# A minibinder against a nuclear transport factor 2 family protein

The starting design was a 93-residue minibinder that had no reliably predicted placement on its target, a nuclear transport factor 2 family protein from Actinomycetota. All structures and binding effects described here came from computation, and none was observed experimentally.

Target sequence: MEEEIIASYIGFWDARFAANSGTPNPDDPALREVATGEQLETVINETRANLEQGLAFRPADDPANIQQVTVIEVDGDRAVVQECVVTDGVIVRRDSGQIVNDEVATHNVRGELLLVDGVWRVSLARLVQRWEGVAGCALAS

Starting binder sequence: SVFKPKYFLTVAEKYLDEEEKKLIREFKEKLSDEEFVKELVKRYQSYLDVELDVEKVEILNKKVEKGKRGGIVTKYEVKIGDDELVLYVVQKR

Computed backbone of the complex, before any changes:
């Protein structure tokens, strides 16, 4: 159960990255499979904005590959996770490949998931704390 | 029982200056895993705004993986007294 929740949470961020790569696609059906509620609206709006602004995501050349997710609470069809992640993805202009943002940061994120039709989906992701560069997180117990 | 870390630390060589990178490589080359983890926690615990009793470090698990786009990621699952910590060390070969 906790492994499923963690996999679903990570899967949301992977799907978000994919939807915003190349030509951002706010209608990507994968987004509805991984997100619901407020977070689904947020990721669709973000993806639409990237499309309209001519922006796209691409991976860093030497990605840190650091993402740690811990389940804090499971209560029936609801779950809360805490994430510590080094974010090093790159935002580029689609027409030129020009880098718009290559900032590296460490984020402490609180995630909420709902079990919808037997599938855990991310309903909220809230930034708790941010550090510039590579750092670490202390998670609330 | 389930490992539930309270602290996460990342040391990624890409983001260290050359002198610090050299120091970490020397630590890895010359120290046991336990001594290496103690030195890294001692040096980088300030990112967590805590002071851990590094002499109580106990390595519960070590996993070395290739990163998705190259490099080597070493994950240490660590117990320090009653607390549990994950240390990631990201290096180039």
């Amino acid at each position: 159960m906790e492994e499923e929740i963690i996999a679903s949470y990570i899967g949301f961020w992977d799907a978000r990255f994919a939807a915003n790569s190349g030509t951002p696609n706010p209608d990507d059906p994968a987004l509805r499979e991984v997100a619901t509620g407020e977070q689904l609206e947020t990721v669709i709006n973000e993806t639409r904005a990237n499309l309209e602004q001519g922006l796209a995501f691409r991976p860093a050349d030497d990605p840190a590959n650091i993402q740690q997710v811990t389940v804090i609470e499971v209560d029936g069809d609801r779950a809360v996770v805490q994430e510590c992640v080094v974010t090093d993805g790159v935002i580029v202009r689609r027409d030129s490949g020009q880098i718009v943002n290559d900032e590296v940061a460490t984020h402490n994120v609180r995630g909420e998931l709902l079990l919808v039709d037997g599938v855990w989906r991310v309903s909220l992701a809230r930034l708790v704390q941010r550090w510039e560069g590579v750092a670490g997180c202390a998670l609330a117990s | 029982s389930v490992f539930k870390p309270k602290y996460f630390l990342t040391v990624a060589e890409k983001y260290l200056d050359e002198e610090e990178k050299k120091l970490i490589r020397e630590f890895k080359e010359k120290l046991s895993d336990e001594e290496f983890v103690k030195e890294l926690v001692k040096r980088y615990q300030s990112y967590l705004d805590v002071e851990l009793d590094v002499e109580k470090v106990e390595i519960l698990n070590k996993k070395v993986e290739k990163g998705k786009r190259g490099g080597i990621v070493t994950k240490y699952e660590v117990k320090i007294g009653d607390d549990e910590l994950v240390l990631y060390v990201v290096q180039k070969r």

At each step, one substitution was made in the binder and the variant was compared with the running best.

## The binder's strands and N-terminal loops

In step 1, Y88V, in the fourth strand, was predicted to be neutral and was not kept. Neither the aromatic tyrosine nor the smaller valine gave a dependable pose, so no contacts could be compared.

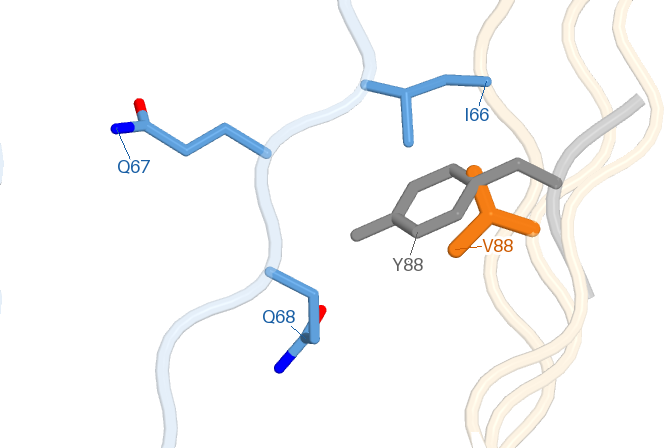
Y88V beside target Ile66 and Gln68, with the old side chain in gray, the new one in orange and target residues in blue. These views use one predicted model apiece and draw its polar contacts as dashes; the text counts only contacts that most of the models share.

Step 2, P5I, ranked lower. It exchanged a rigid proline in the N-terminal loop for a branched hydrophobic residue, and the binder's position stayed uncertain.

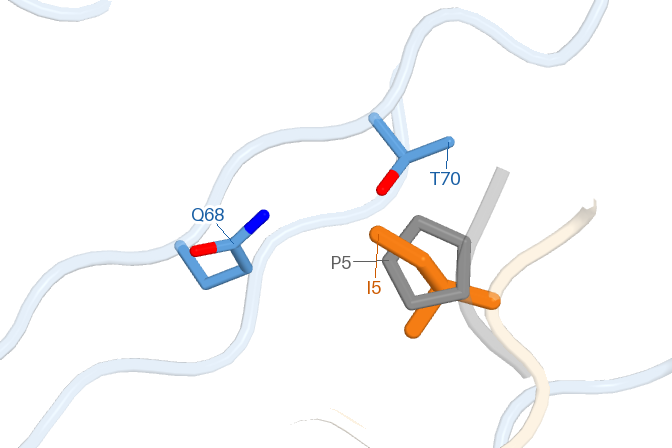
P5I with target Gln68 and Thr70.

F8E, in step 3, was predicted to bind worse. A carboxylate replaced an aromatic ring on the first strand, although no trustworthy pose linked this to a lost contact.

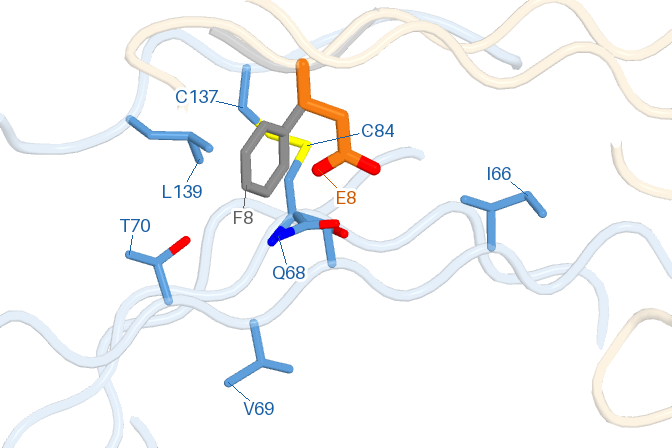
F8E with target residues including Gln68, Cys84, Cys137 and Leu139.

K4P, in step 4, was inferior by the score. It removed a positive charge and constrained the N-terminal loop, again without a defined interface.

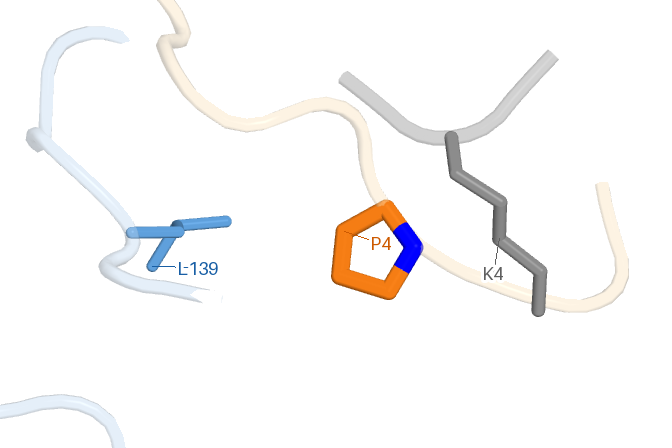
K4P near target Leu139, with the old binder superposed on the new pose.

In step 5, F8P was predicted to be damaging. Docking remained unresolved, but proline lacks the amide hydrogen used in strand pairing. Both replacements of binder Phe8 also removed its ring, a possible shared cause.

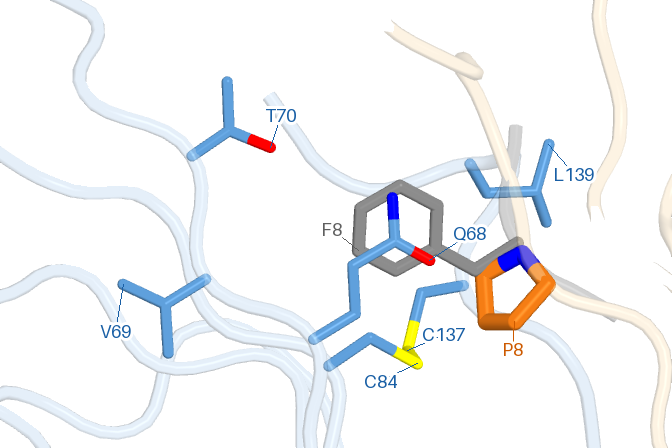
F8P with target residues including Gln68, Cys137 and Leu139.

Step 6, Y15L, ranked lower. The loop after the first strand lost a ring and a hydroxyl, and the pose was too uncertain to show whether either mattered.

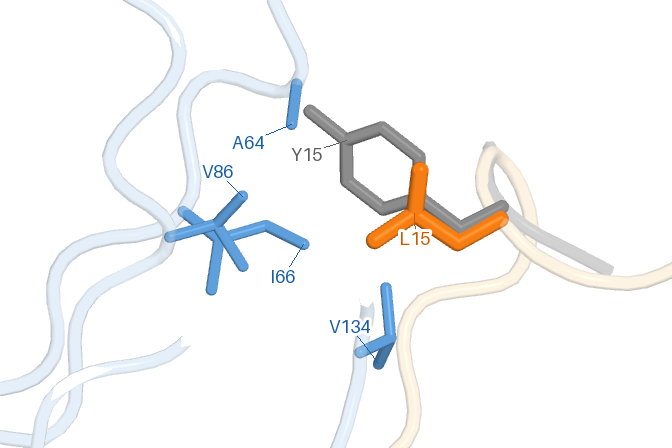
Y15L near target Ala64, Ile66, Val86 and Val134, with the old binder overlaid on the new pose.

K4Y, in step 7, was predicted to be tolerated but was not retained. The binder was still not firmly placed. Since tyrosine also removed the charge, the earlier penalty may have been specific to proline.

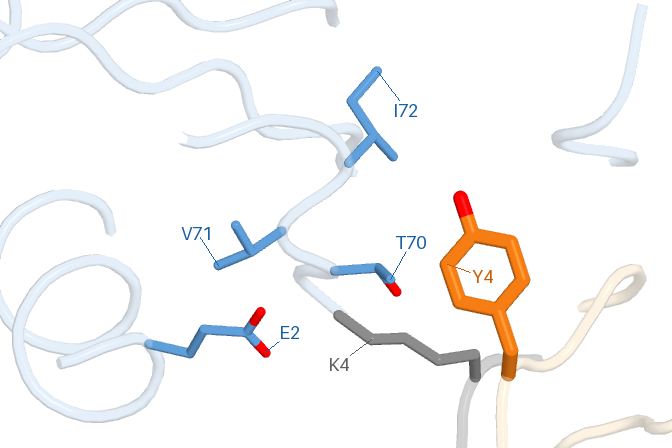
K4Y with target Glu2, Thr70, Val71 and Ile72.

With L9D, in step 8, the binder was predicted to bind worse. Aspartate is generally a poor strand former and may have unsettled the first strand, but there were no reliable contacts to consult.

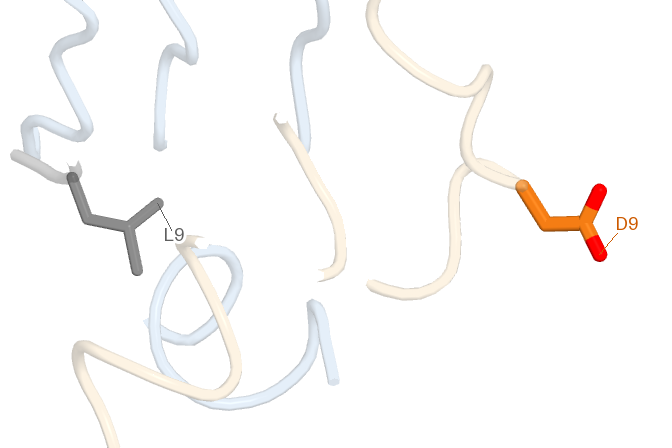
L9D with the old binder superposed on the new pose and no target residue near enough to draw.

Step 9, V73F, was inferior by the score. It put a bulkier side chain on the third strand, and the ill-defined pose left the result unexplained.

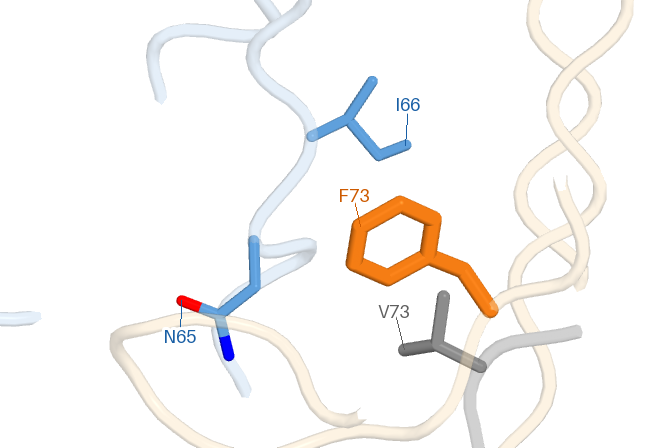
V73F with target Asn65 and Ile66.

K14L, in step 10, left the ranking about level. Trading charge for a hydrophobic group in the loop after the first strand did not settle the binder, and the starting design remained the running best.

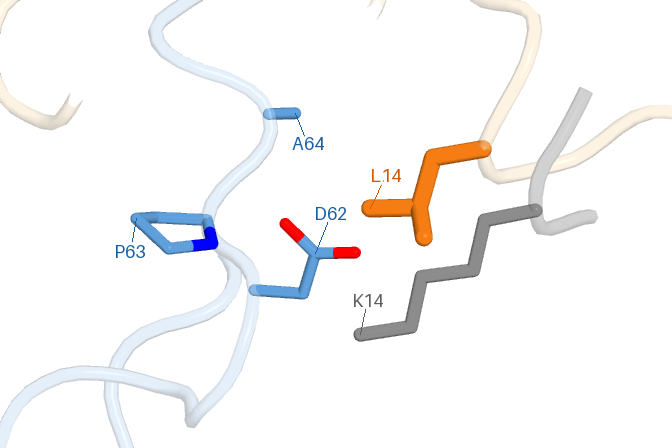
K14L with target Asp62, Pro63 and Ala64.

## The first strand and its adjoining loop

In step 11, T10I ranked far higher and became the running best. With threonine there had been no credible pose. Binder Ile10 now lay against target Ile66, Val86, Val134 and Gly136, and formed a backbone hydrogen bond with target Ala135. Isoleucine shares threonine's strand-favoring branched shape but has no hydroxyl, which probably suited this nonpolar patch.

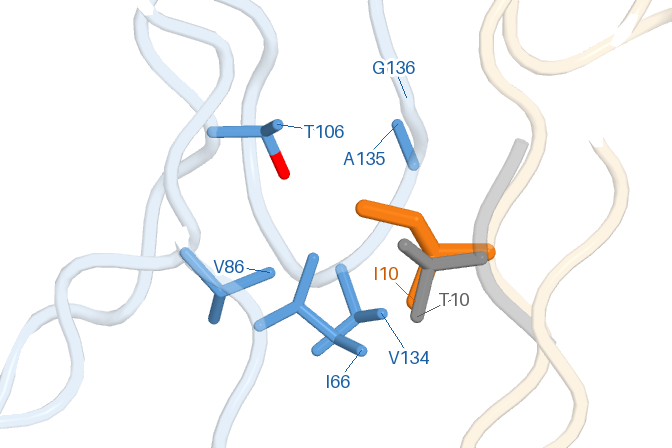
T10I with target residues including Ile66, Val86, Val134, Ala135 and Gly136.

K14R, in step 12, was predicted to be advantageous and was carried forward. Binder Lys14 had touched target Asp62 and hydrogen-bonded to the backbone of target Asp61. Arginine kept only the Asp62 contact, while binder Lys92 lost its own contact with that aspartate. A positive residue suits an acidic loop, but these changes did not account for the gain.

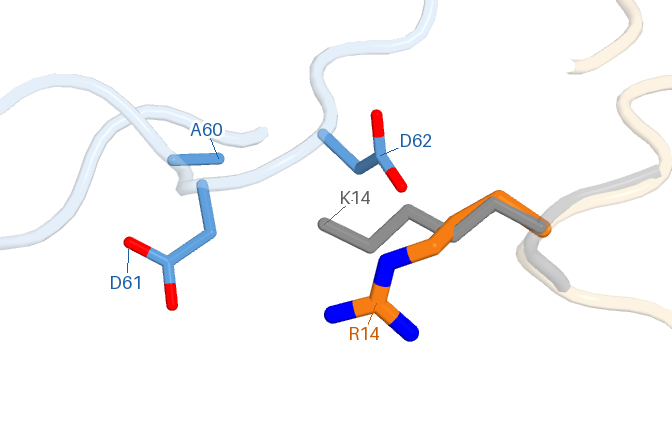
K14R with target Ala60, Asp61 and Asp62.

The modelled interface improved with A12I in step 13, and this substitution was also kept. Binder Ala12 had rested on target Val134. In a shifted pose, Ile12 reached target Val86, Val104 and Gly133, and made a backbone hydrogen bond with Gly133. Binder Val11 took over contact with target Val134, and binder Arg14 gained a salt bridge and a hydrogen bond with target Asp102.

In exchange, binder Phe8 left target Cys84, and binder Ile10 left target Ile66 and Val134. The larger hydrophobic side chain appeared to favor a position with more extensive strand pairing.

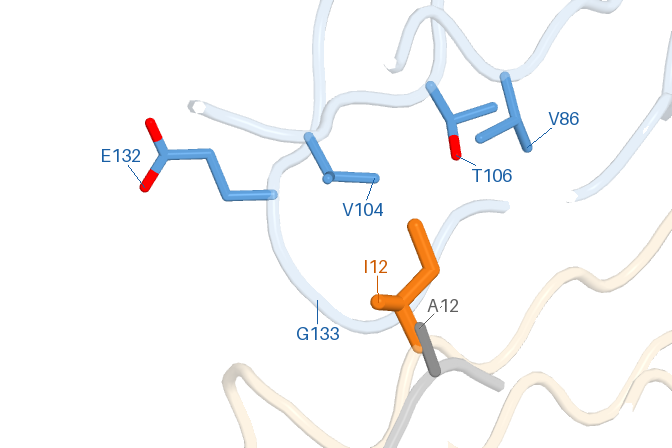
A12I with target Val86, Val104, Thr106, Glu132 and Gly133, the old binder overlaid on the new pose.

Step 14, I12Q, was predicted to bind worse. Glutamine preserved the backbone bond to target Gly133 and added a hydrogen bond to target Thr106, but gave up the packing on target Val86 and Val104. Binder Ile10 also lost target Val86, and binder Tyr47 lost target Trp131 and Ala135. The new polar contacts, including one from binder Arg93 to the backbone of target Asp62, apparently could not replace this hydrophobic packing.

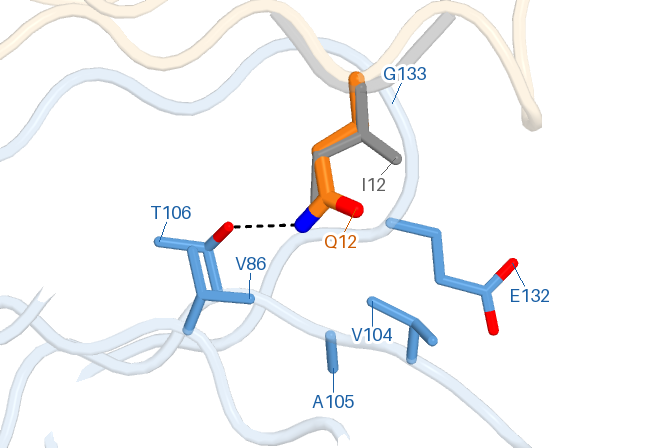
I12Q with target residues including Val86, Val104, Thr106 and Gly133.

In step 15, I10Y caused the modelled interface to deteriorate sharply. Like isoleucine, tyrosine touched target Val86 and paired with the backbone of target Ala135. It also spread over target Ile66, Cys84, Thr106 and Gly136 and hydrogen-bonded to the Cys84 backbone. However, the pose moved: binder Val11 lost target Val134, and binder Ile12 lost target Val104 and its backbone bond to Gly133. The ring was probably too large for the strand to stay in place, despite its additional contacts.

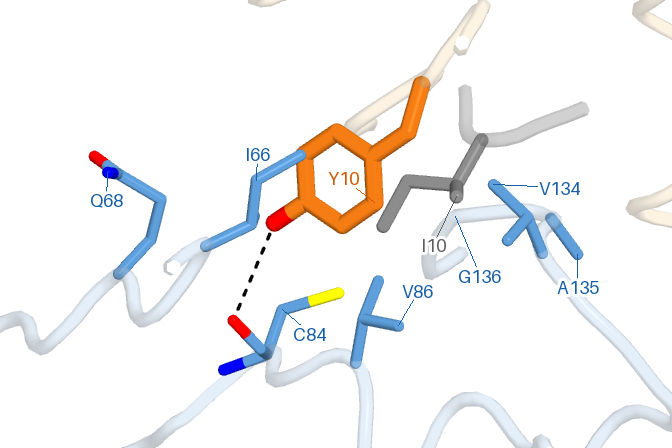
I10Y with target residues including Ile66, Cys84, Val86 and Ala135.

## The first strand and the surfaces flanking it

G71R, in step 16, was predicted to be tolerated and was not adopted. Binder Gly71, in the third strand, hydrogen-bonded through its backbone to target Asp62. Arginine retained that bond, lay along target Asp62, Pro63 and Ala64, and bonded to the Pro63 backbone. These additions brought no clear benefit, suggesting that the main chain supplied the useful interaction.

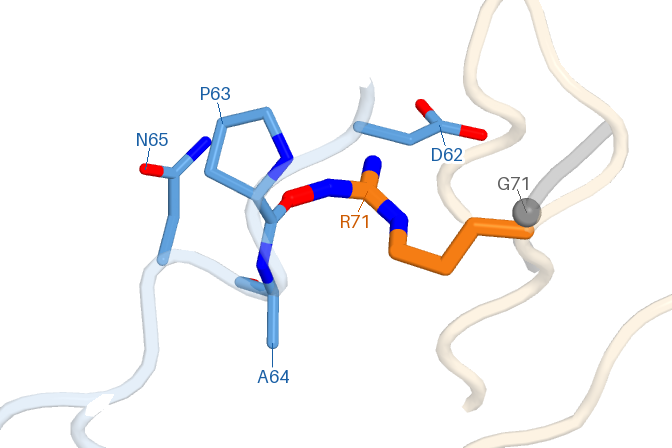
G71R with target Asp62, Pro63, Ala64 and Asn65.

Y47R, in step 17, was predicted to be severely damaging. From the second helix, binder Tyr47 had covered target Trp131, Val134 and Ala135. Arginine replaced this packing with hydrogen bonds to Trp131 and the Val134 backbone. The pose shifted, and binder Val11 and Ile12 lost the same contacts as in step 15. A flexible, charged side chain was presumably a poor substitute for a ring on this nonpolar surface.

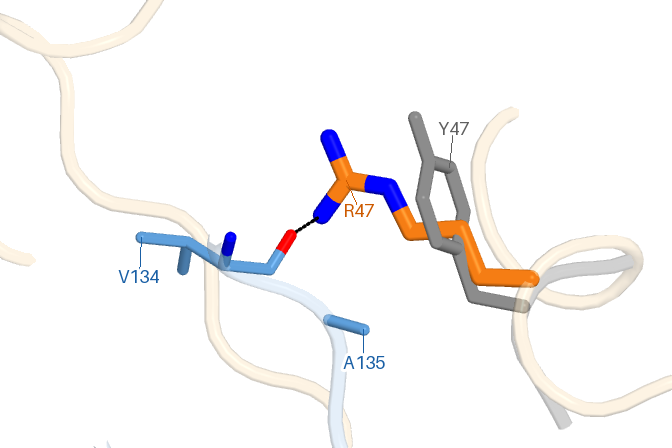
Y47R near target Val134 and Ala135, with the old binder superposed on the new pose.

Step 18, Y88K, ranked far lower. Binder Tyr88 had leaned on target Ile66 and hydrogen-bonded to target Gln68. Lysine still touched Ile66, and binder Ile10 regained contact there, but the Gln68 bond was gone. Losing that bond and placing a charge beside a hydrophobic residue may both have contributed. Valine had been neutral here in step 1, but in a design with no established interface to disturb.

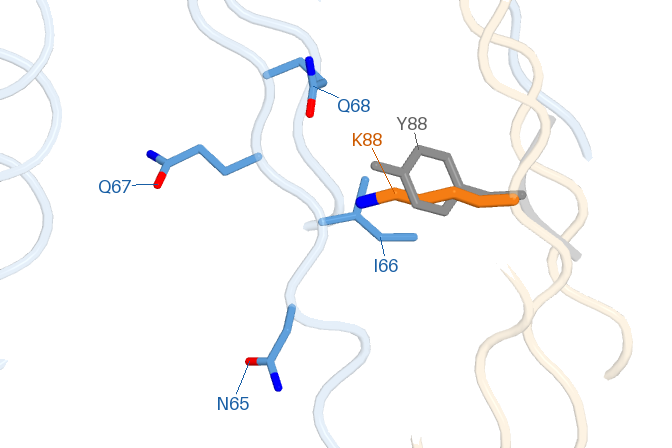
Y88K with target Asn65, Ile66, Gln67 and Gln68.

I10G, in step 19, was markedly inferior by the score. Glycine lost isoleucine's packing on target Val86 and its backbone bond to Ala135, and only grazed target Ile66, Val134 and Ala135. As the pose changed, binder Phe8, Val11 and Ile12 lost target Leu139, Val134 and Val104, respectively. New contacts from binder Lys4, including a salt bridge to target Glu2, did not compensate. Removing the side chain probably both emptied the hydrophobic patch and loosened the strand.

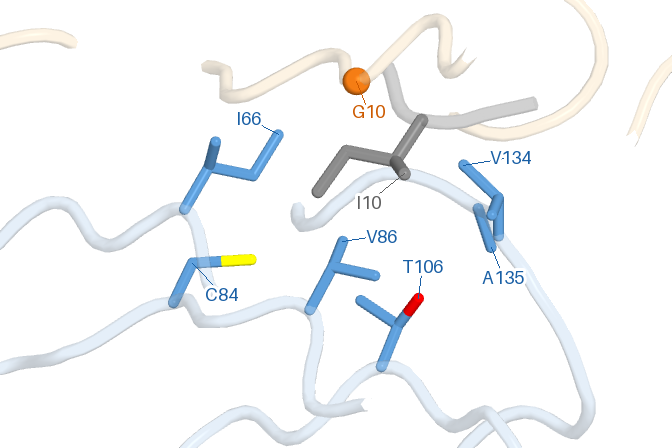
I10G with target residues including Ile66, Val86, Val134 and Ala135.

## The complex and the target's preferences

The best design overall came from step 13 and carried T10I, K14R and A12I. It ranked far higher than the start, and its interface was predicted with confidence.

Final binder sequence: SVFKPKYFLIVIERYLDEEEKKLIREFKEKLSDEEFVKELVKRYQSYLDVELDVEKVEILNKKVEKGKRGGIVTKYEVKIGDDELVLYVVQKR

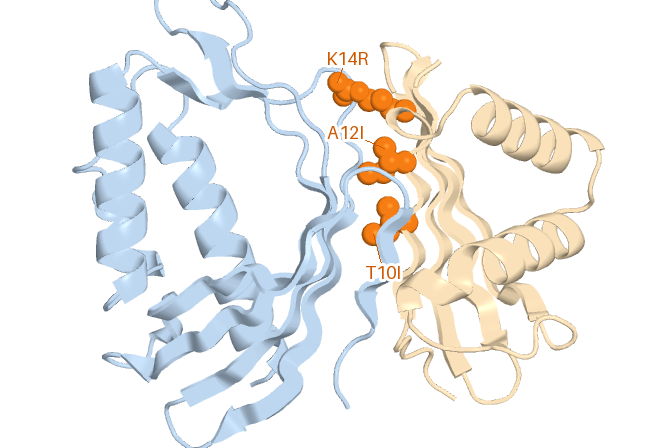
The whole final complex, with the target in pale blue, the binder in pale orange and the side chains that differ from the start as orange spheres.

The predictions favored a binder strand paired along the target's C-terminal segment, with backbone bonds from binder Lys6, Phe8, Ile10 and Ile12 to target Leu139, Cys137, Ala135 and Gly133, respectively. Binder positions 10 and 12 did best with medium-sized, branched hydrophobic side chains, both resting on target Val86 and the latter also on Val104.

Around this strand, the models favored aromatic residues: binder Phe8 against target Gln68 and Leu139, binder Tyr47 over target Trp131, Val134 and Ala135, and binder Tyr88 against target Ile66, with a hydrogen bond to Gln68. Arginine was preferred at binder position 14, where it ended up paired with target Asp102. Binder residues 68 to 71 held target Asp62 through their backbone, and a long side chain at 71 added no clear benefit.

The predictions argued against glycine, threonine or a bulky ring at binder position 10, a polar side chain at 12, and positively charged replacements for the tyrosines at 47 and 88. Extra contacts were generally not favored when they came at the cost of strand pairing or the hydrophobic packing around it.